User: The target is a bacterial mRNA interferase: MKQPEKIKQFDVWIADLNPPNGTEPGKVRPVVVIQTDLLNGFHPSTLICPISTNVFTKAEILRVNLGKNEAGLKVKSAILVDQVRAIDNRRLVKRLGVLSKTSKSKLMKNLKTILDLEY

The starting nanobody, numbered sequentially, is: AVQLQASGGGFVQPGGSLRLSCAASGFTLSPYIMGWFRQAPGKEREFVSAILTATGSTYYADSVKGRFTISRDNSKNTVYLQMNSLRAEDTATYYCARQDVDYSGFGSSEGDYDVWGQGTQVTVSS

Modelled complex:
């Protein structure tokens, strides 16, 4: 086993997003870290966007499409830009890879747009 | 070498209990998914239960929910299956298996698992 991997912005991780609640199965899915590295390694939680294989057509600002094999993903997927969530760091199970430069730029642009930040 | 050793099978009457163990060697359980499958004679191998060893999250086939409990002890590198309220239809060879953690979540098919243990026989006789 490698040493524990550090949490870095724009990394894609497998995350355990559902606590067990009796009879329901646990939900495990990829996420992208959007939290600044100024907080990563110090803060006990991490801001993420989920990644989904249900890539239905949506408004372009709400999604970033990811091709097969990007960031260690094995199927076409999309970042759900509007589904920002904080999760406990213990929910981050395994690092898969990092977004391409193009996907990083589009994610940042879409986050700025949906949050109505300057620019 | 990466190996899984399943044990704890045996004969039991209906309504009885057994605890299966799966000892891993050559790798550390965390962060892998570890699963149990079973195969009755003349039937295909079917999913029973799985656990995400990093977090303890579990998943069960509907046929065993409420009767079986999967657990792990990462310090002993071992996964357990506590089987209660056993029925004749639980008679099978039970296999433990490892799944690498990726975007697909808990695998319920043989092809999702990359390392397999030898089976341990569970016989529930009336």
């Amino acid at each position: 086993m490698k040493q524990p991997e550090k949490i870095k912005q724009f990394d894609v991780w497998i995350a355990d997003l559902n606590p067990p609640n009796g009879t329901e199965p646990g939900k495990v899915r990829p996420v992208v870290v959007i939290q600044t590295d100024l907080l990563n390694g110090f803060h006990p939680s991490t801001l993420i966007c989920p990644i989904s294989t249900n890539v239905f057509t949506k408004a372009e600002i709400l999604r970033v499409n990811l091709g097969k094999n990007e960031a260690g993903l094995k199927v076409k997927s999309a970042i759900l830009v509007d589904q920002v969530r904080a999760i406990d760091n213990r929910r981050l199970v395994k690092r898969l890879g990092v977004l391409s430069k193009t996907s990083k730029s589009k994610l940042m642009k879409n986050l700025k747009t949906i949050l109505d930040l300057e620019y | 070498a990466v190996q899984l050793q399943a044990s704890g099978g045996g004969f039991v009457q209906p309504g009885g209990s057994l605890r299966l163990s799966c000892a891993a060697s050559g790798f550390t359980l965390s962060p892998y998914i570890m699963g149990w499958f079973r195969q009755a004679p003349g039937k295909e191998r079917e999913f029973v239960s799985a656990i995400l060893t990093a977090t303890g999250s579990t998943y069960y086939a509907d046929s065993v929910k409420g009767r079986f409990t999967i657990s792990r002890d990462n310090s002993k590198n071992t996964v357990y299956l506590q089987m209660n309220s056993l029925r004749a239809e639980d008679t099978a060879t039970y296999y433990c298996a490892r799944q690498d953690v990726d975007y697909s979540g808990f695998g319920s098919s043989e092809g999702d698992y990359d390392v397999w243990g030898q089976g341990t026989q569970v016989t529930v006789s009336s």

Advisor: All structures and binding effects here are computed rather than measured, and may be mistaken.

User: Binder Leu52, in CDR2, rests against target Asp16 and Val93. Could L52F weaken the predicted interaction?

Advisor: Yes, it likely does. The model cannot place this candidate reliably, so its contacts are unknown, but the ring may be too bulky.

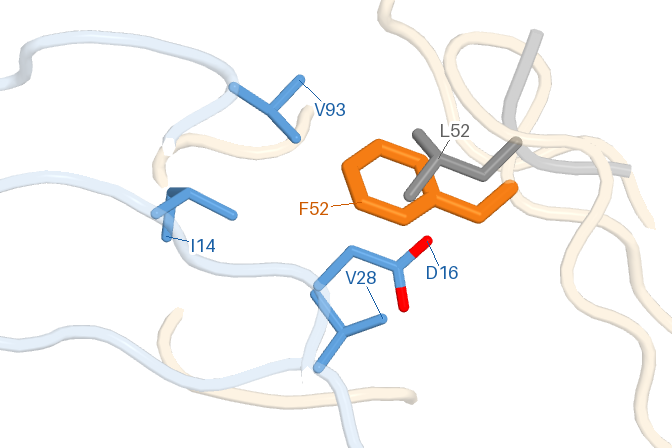
L52F, with the old side chain in gray, the new one in orange, and target Ile14, Asp16, Val28 and Val93 in blue. Throughout, dashed lines are the polar contacts of just the one model drawn; some don't hold up in repeat predictions, and the text doesn't count them.

User: In CDR3, Val101 touches target Ile14 and Lys94, with a backbone hydrogen bond to the lysine. Does V101Y give better predicted affinity?

Advisor: No, far poorer affinity is expected. No dependable binding mode emerges, perhaps because tyrosine cannot fit where the backbone lies so near a target strand.

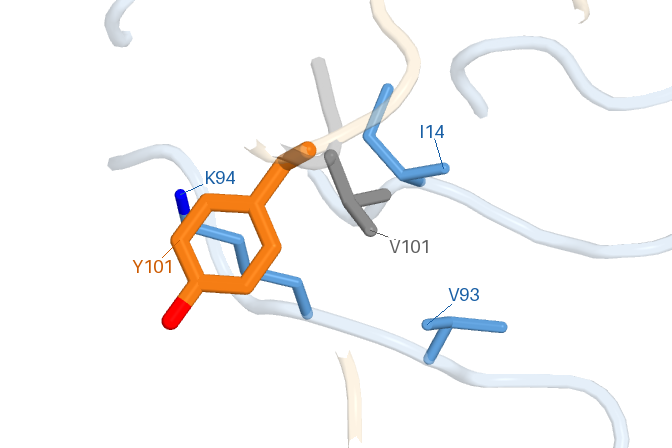
V101Y laid onto the earlier pose, beside target Ile14, Val93 and Lys94.

User: Gly105 in CDR3 only grazes target Val28. Classify the effect of G105W on modelled binding as increased, decreased or unchanged.

Advisor: Decreased. The binder's placement becomes uncertain. The loop may need glycine's flexibility or lack room for tryptophan.

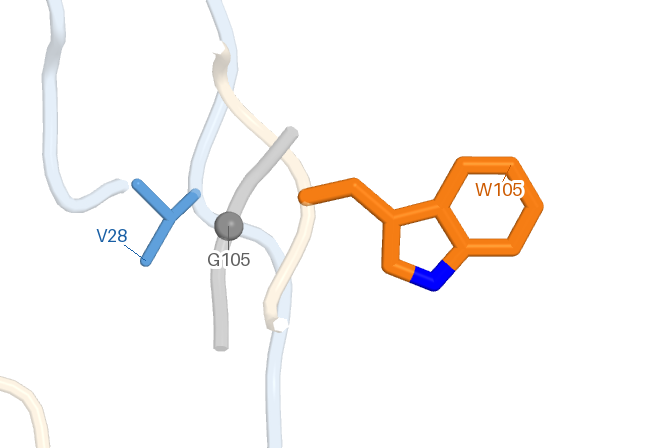
G105W beside target Val28.

User: Thr58 in CDR2 brushes target Pro25 and Gly26. Could T58H weaken the predicted interaction?

Advisor: Unlikely; it is expected to strengthen it, and this candidate becomes the template for further substitutions. His58 lightly touches target Gly22 and Thr23, while binder Phe106 gains contact with target Pro25. Histidine may suit the neighboring target loop, though such light contacts explain little.

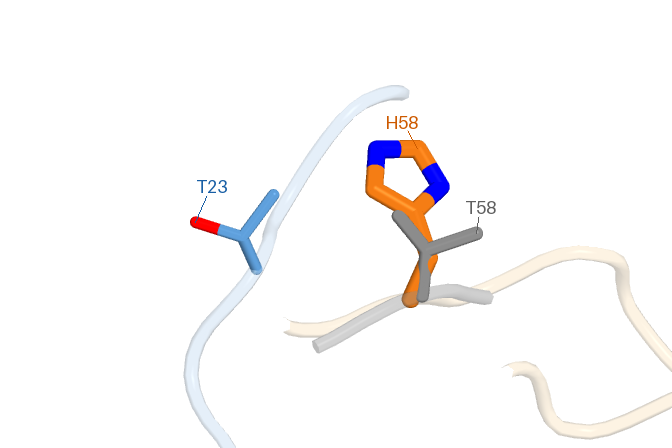
T58H beside target Thr23.

User: Thr55 in CDR2 sits against target Asp16 and hydrogen-bonds to it. Does T55H give better predicted affinity than the template has?

Advisor: No, much poorer in the model. No reliable arrangement is found. A bulky ring probably cannot reproduce the close hydrogen bond that threonine makes.

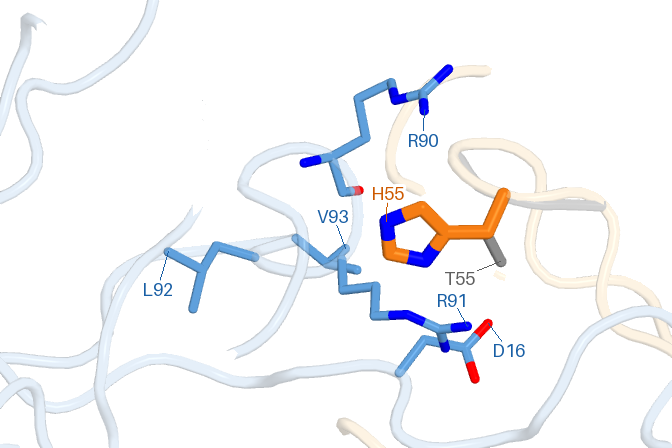
T55H laid onto the earlier pose, near target Asp16, Arg90, Arg91 and Val93.

User: T55R replaces the same threonine with a positive residue near target Asp16. How would you classify its predicted effect on binding?

Advisor: Greatly decreased, again without a trustworthy pose. Opposite charge alone seems insufficient, and both results suggest that this position needs a small side chain.

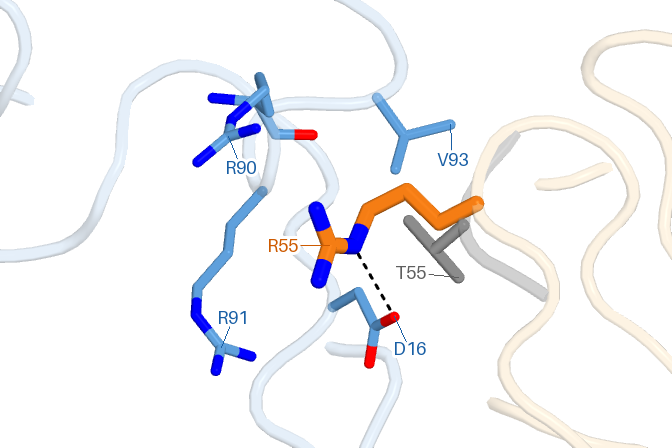
T55R near target Asp16, Arg90, Arg91 and Val93.

User: In the template, Leu52 contacts target Asp16, Val28 and Val93. Could L52P weaken the modelled interaction?

Advisor: Yes, it likely weakens it severely. The model settles on no clear complex. Proline lacks leucine's reach and a backbone NH, so it may both remove packing and distort CDR2.

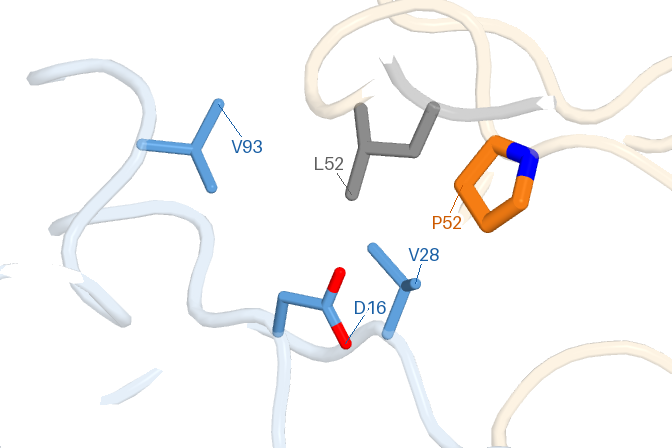
L52P beside target Asp16, Val28 and Val93.

User: Ser57 in CDR2 hydrogen-bonds to target Asp16. Does S57H improve on the template's predicted affinity?

Advisor: No, poorer affinity is predicted. His57 lies against target Asn18 and Gly22 but loses the Asp16 bond, a plausible cause. Binder Leu52 also leaves target Val28, and binder Phe106 trades target Pro25 for Gly26.

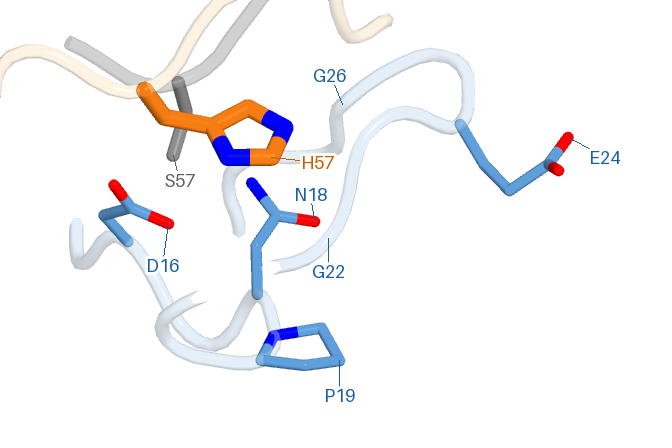
S57H near target Asp16, Asn18 and Gly22.

User: Tyr103 in CDR3 leans on target Pro30, Lys74 and Val75. With Y103D, is predicted binding increased, decreased or unchanged?

Advisor: Increased, so the template becomes T58H+Y103D. Asp103 contacts target Pro30, Leu73 and Lys74 and hydrogen-bonds to the backbone of Lys74 and Val75. Carboxylates are good partners for backbone NH groups, which probably outweighs losing the ring and the contact between binder Phe106 and target Pro25.

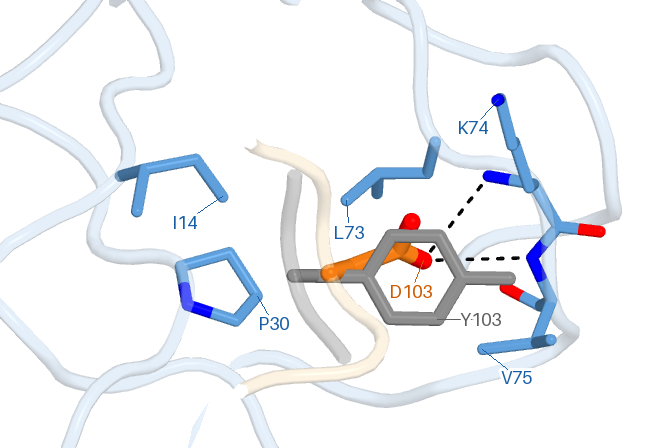
Y103D beside target Pro30, Leu73, Lys74 and Val75.

User: Next door, binder Asp102 lies against target Lys74 and forms a salt bridge with it. Could D102E weaken the predicted interaction?

Advisor: Yes, it likely does. Glu102 keeps the bridge but loses the packing, although binder Phe106 regains target Pro25. The shorter aspartate seems to fit the lysine more snugly.

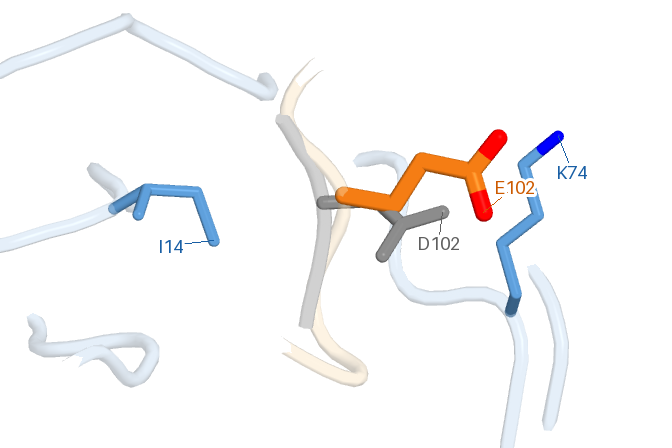
D102E near target Ile14 and Lys74.

User: Binder Asp103 holds the target backbone at Lys74 and Val75. Does D103E give better computed affinity?

Advisor: No, about equal affinity is predicted, and the template keeps Asp103. Glu103 makes the same contacts, and binder Phe106 picks up target Pro25. This site apparently accepts either length of acid.

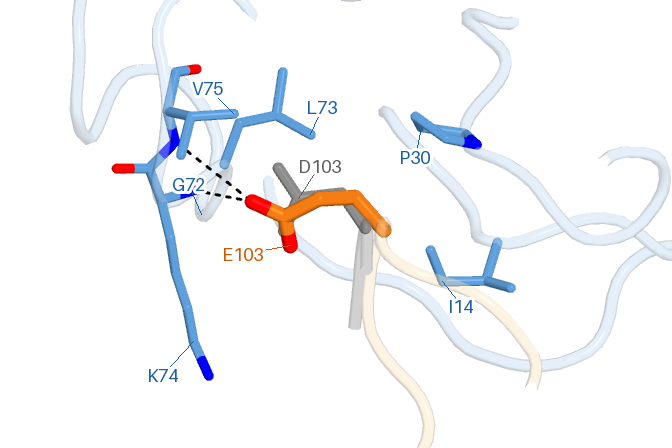
D103E beside target Pro30, Leu73, Lys74 and Val75.

User: S57R replaces the binder serine bonded to target Asp16. Classify its effect on predicted binding.

Advisor: Decreased, even though Arg57 forms a salt bridge with Asp16 and hydrogen-bonds to the target backbone at Asn18, Pro19 and Gly22. It also approaches the target's positive Arg91, and binder Leu52 loses contact with Asp16. Repulsion and crowding may outweigh the new bonds, and crowding would fit the histidine result too.

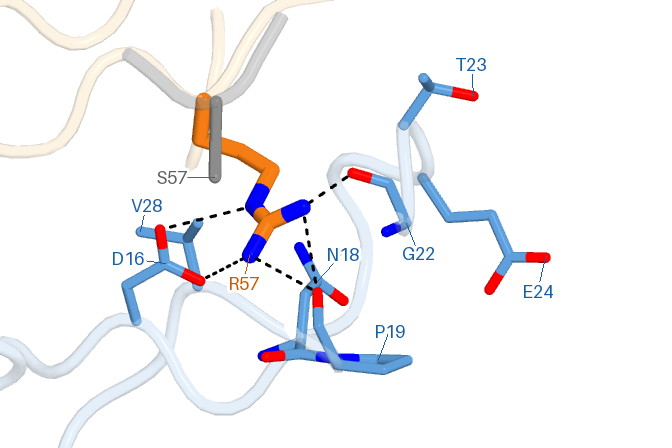
S57R near target Asp16, Asn18, Pro19 and Gly22.

User: D102V removes the binder aspartate paired with target Lys74. Could that weaken the modelled interaction?

Advisor: Yes, a large loss is expected. Val102 merely skims target Ile14, and both the bridge and the packing with Lys74 disappear. Since glutamate costs less, the charge probably matters.

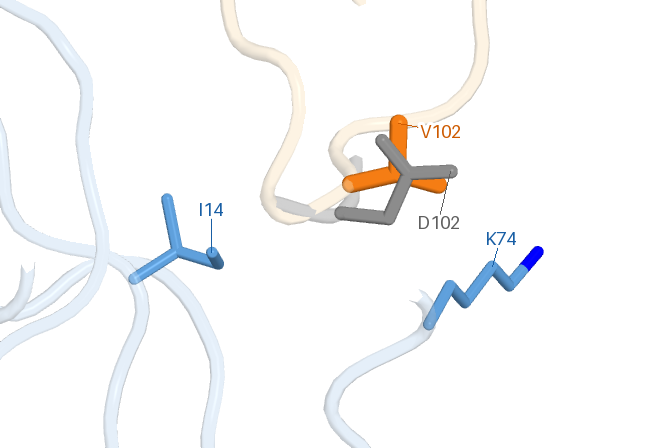
D102V near target Ile14 and Lys74.

User: Binder Thr28, in CDR1, has no consistent contact with the target. Does T28D give better predicted affinity than the template has?

Advisor: Yes, better affinity is predicted, and T28D joins the template. Asp28 makes no lasting contact either, though binder Phe106 regains target Pro25. The contacts do not really explain the gain; long-range attraction to the positively charged target is one possibility.

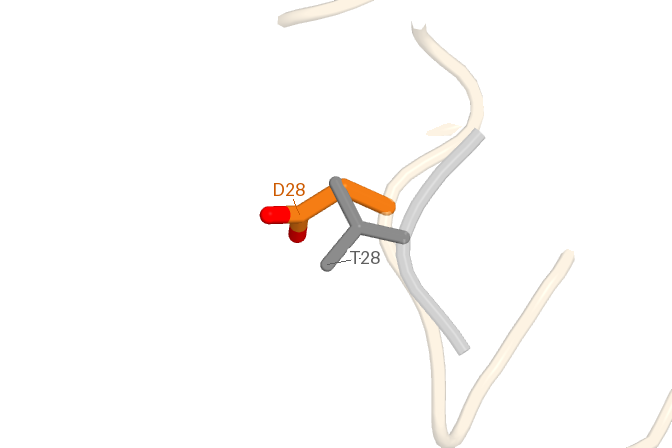
T28D, with no target residue close enough to be drawn.

User: In this template, His58 touches target Thr23 and shares a backbone-to-backbone hydrogen bond with target Gly22. Classify the predicted effect on binding of the reversion H58T.

Advisor: Decreased, so His58 stays. Thr58 has no stable target contact, binder Ser57 loses a hydrogen bond to target Asn18, and binder Tyr59 and Phe106 both leave target Pro25. Histidine seems to help seat its neighbors.

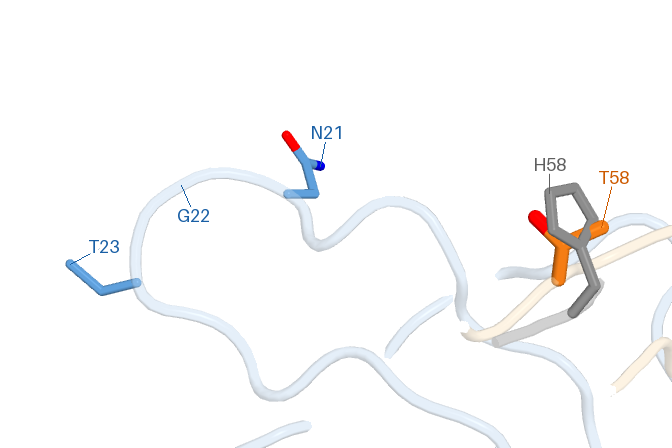
H58T near target Asn21, Gly22 and Thr23.

User: Which candidate is best overall?

Advisor: T28D+T58H+Y103D, which has a confidently modelled interface and is predicted to bind far better than the start: AVQLQASGGGFVQPGGSLRLSCAASGFDLSPYIMGWFRQAPGKEREFVSAILTATGSHYYADSVKGRFTISRDNSKNTVYLQMNSLRAEDTATYYCARQDVDDSGFGSSEGDYDVWGQGTQVTVSS

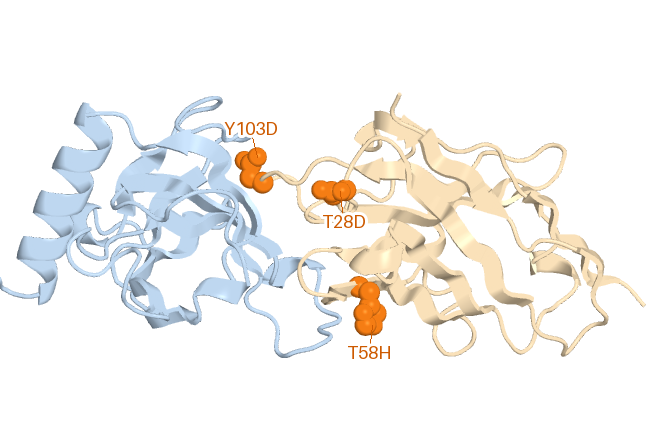
The final complex, with the target pale blue, the binder pale orange and the substituted side chains as orange spheres.

User: What does this target want from a binder?

Advisor: The predictions favor an interface carried by CDR2 and CDR3. In CDR2, they favor small hydroxyl side chains at 55 and 57 to bond with target Asp16, leucine at 52 against target Val28 and Val93, and histidine at 58 beside target Gly22 and Thr23.

In CDR3, they favor compact valine at 101 against target Ile14, aspartate at 102 for target Lys74, either acid at 103 for the target backbone at Lys74 and Val75, and glycine at 105. Away from the interface, aspartate is preferred to threonine at binder position 28. Binder Ala54, Tyr59 and Phe106 add packing, and binder Asp100 pairs with target Lys94, though these four are untested.

The predictions disfavor bulky replacements at binder positions 52, 55, 57, 101 and 105, proline at 52, and lengthening or, above all, removing the acid at 102.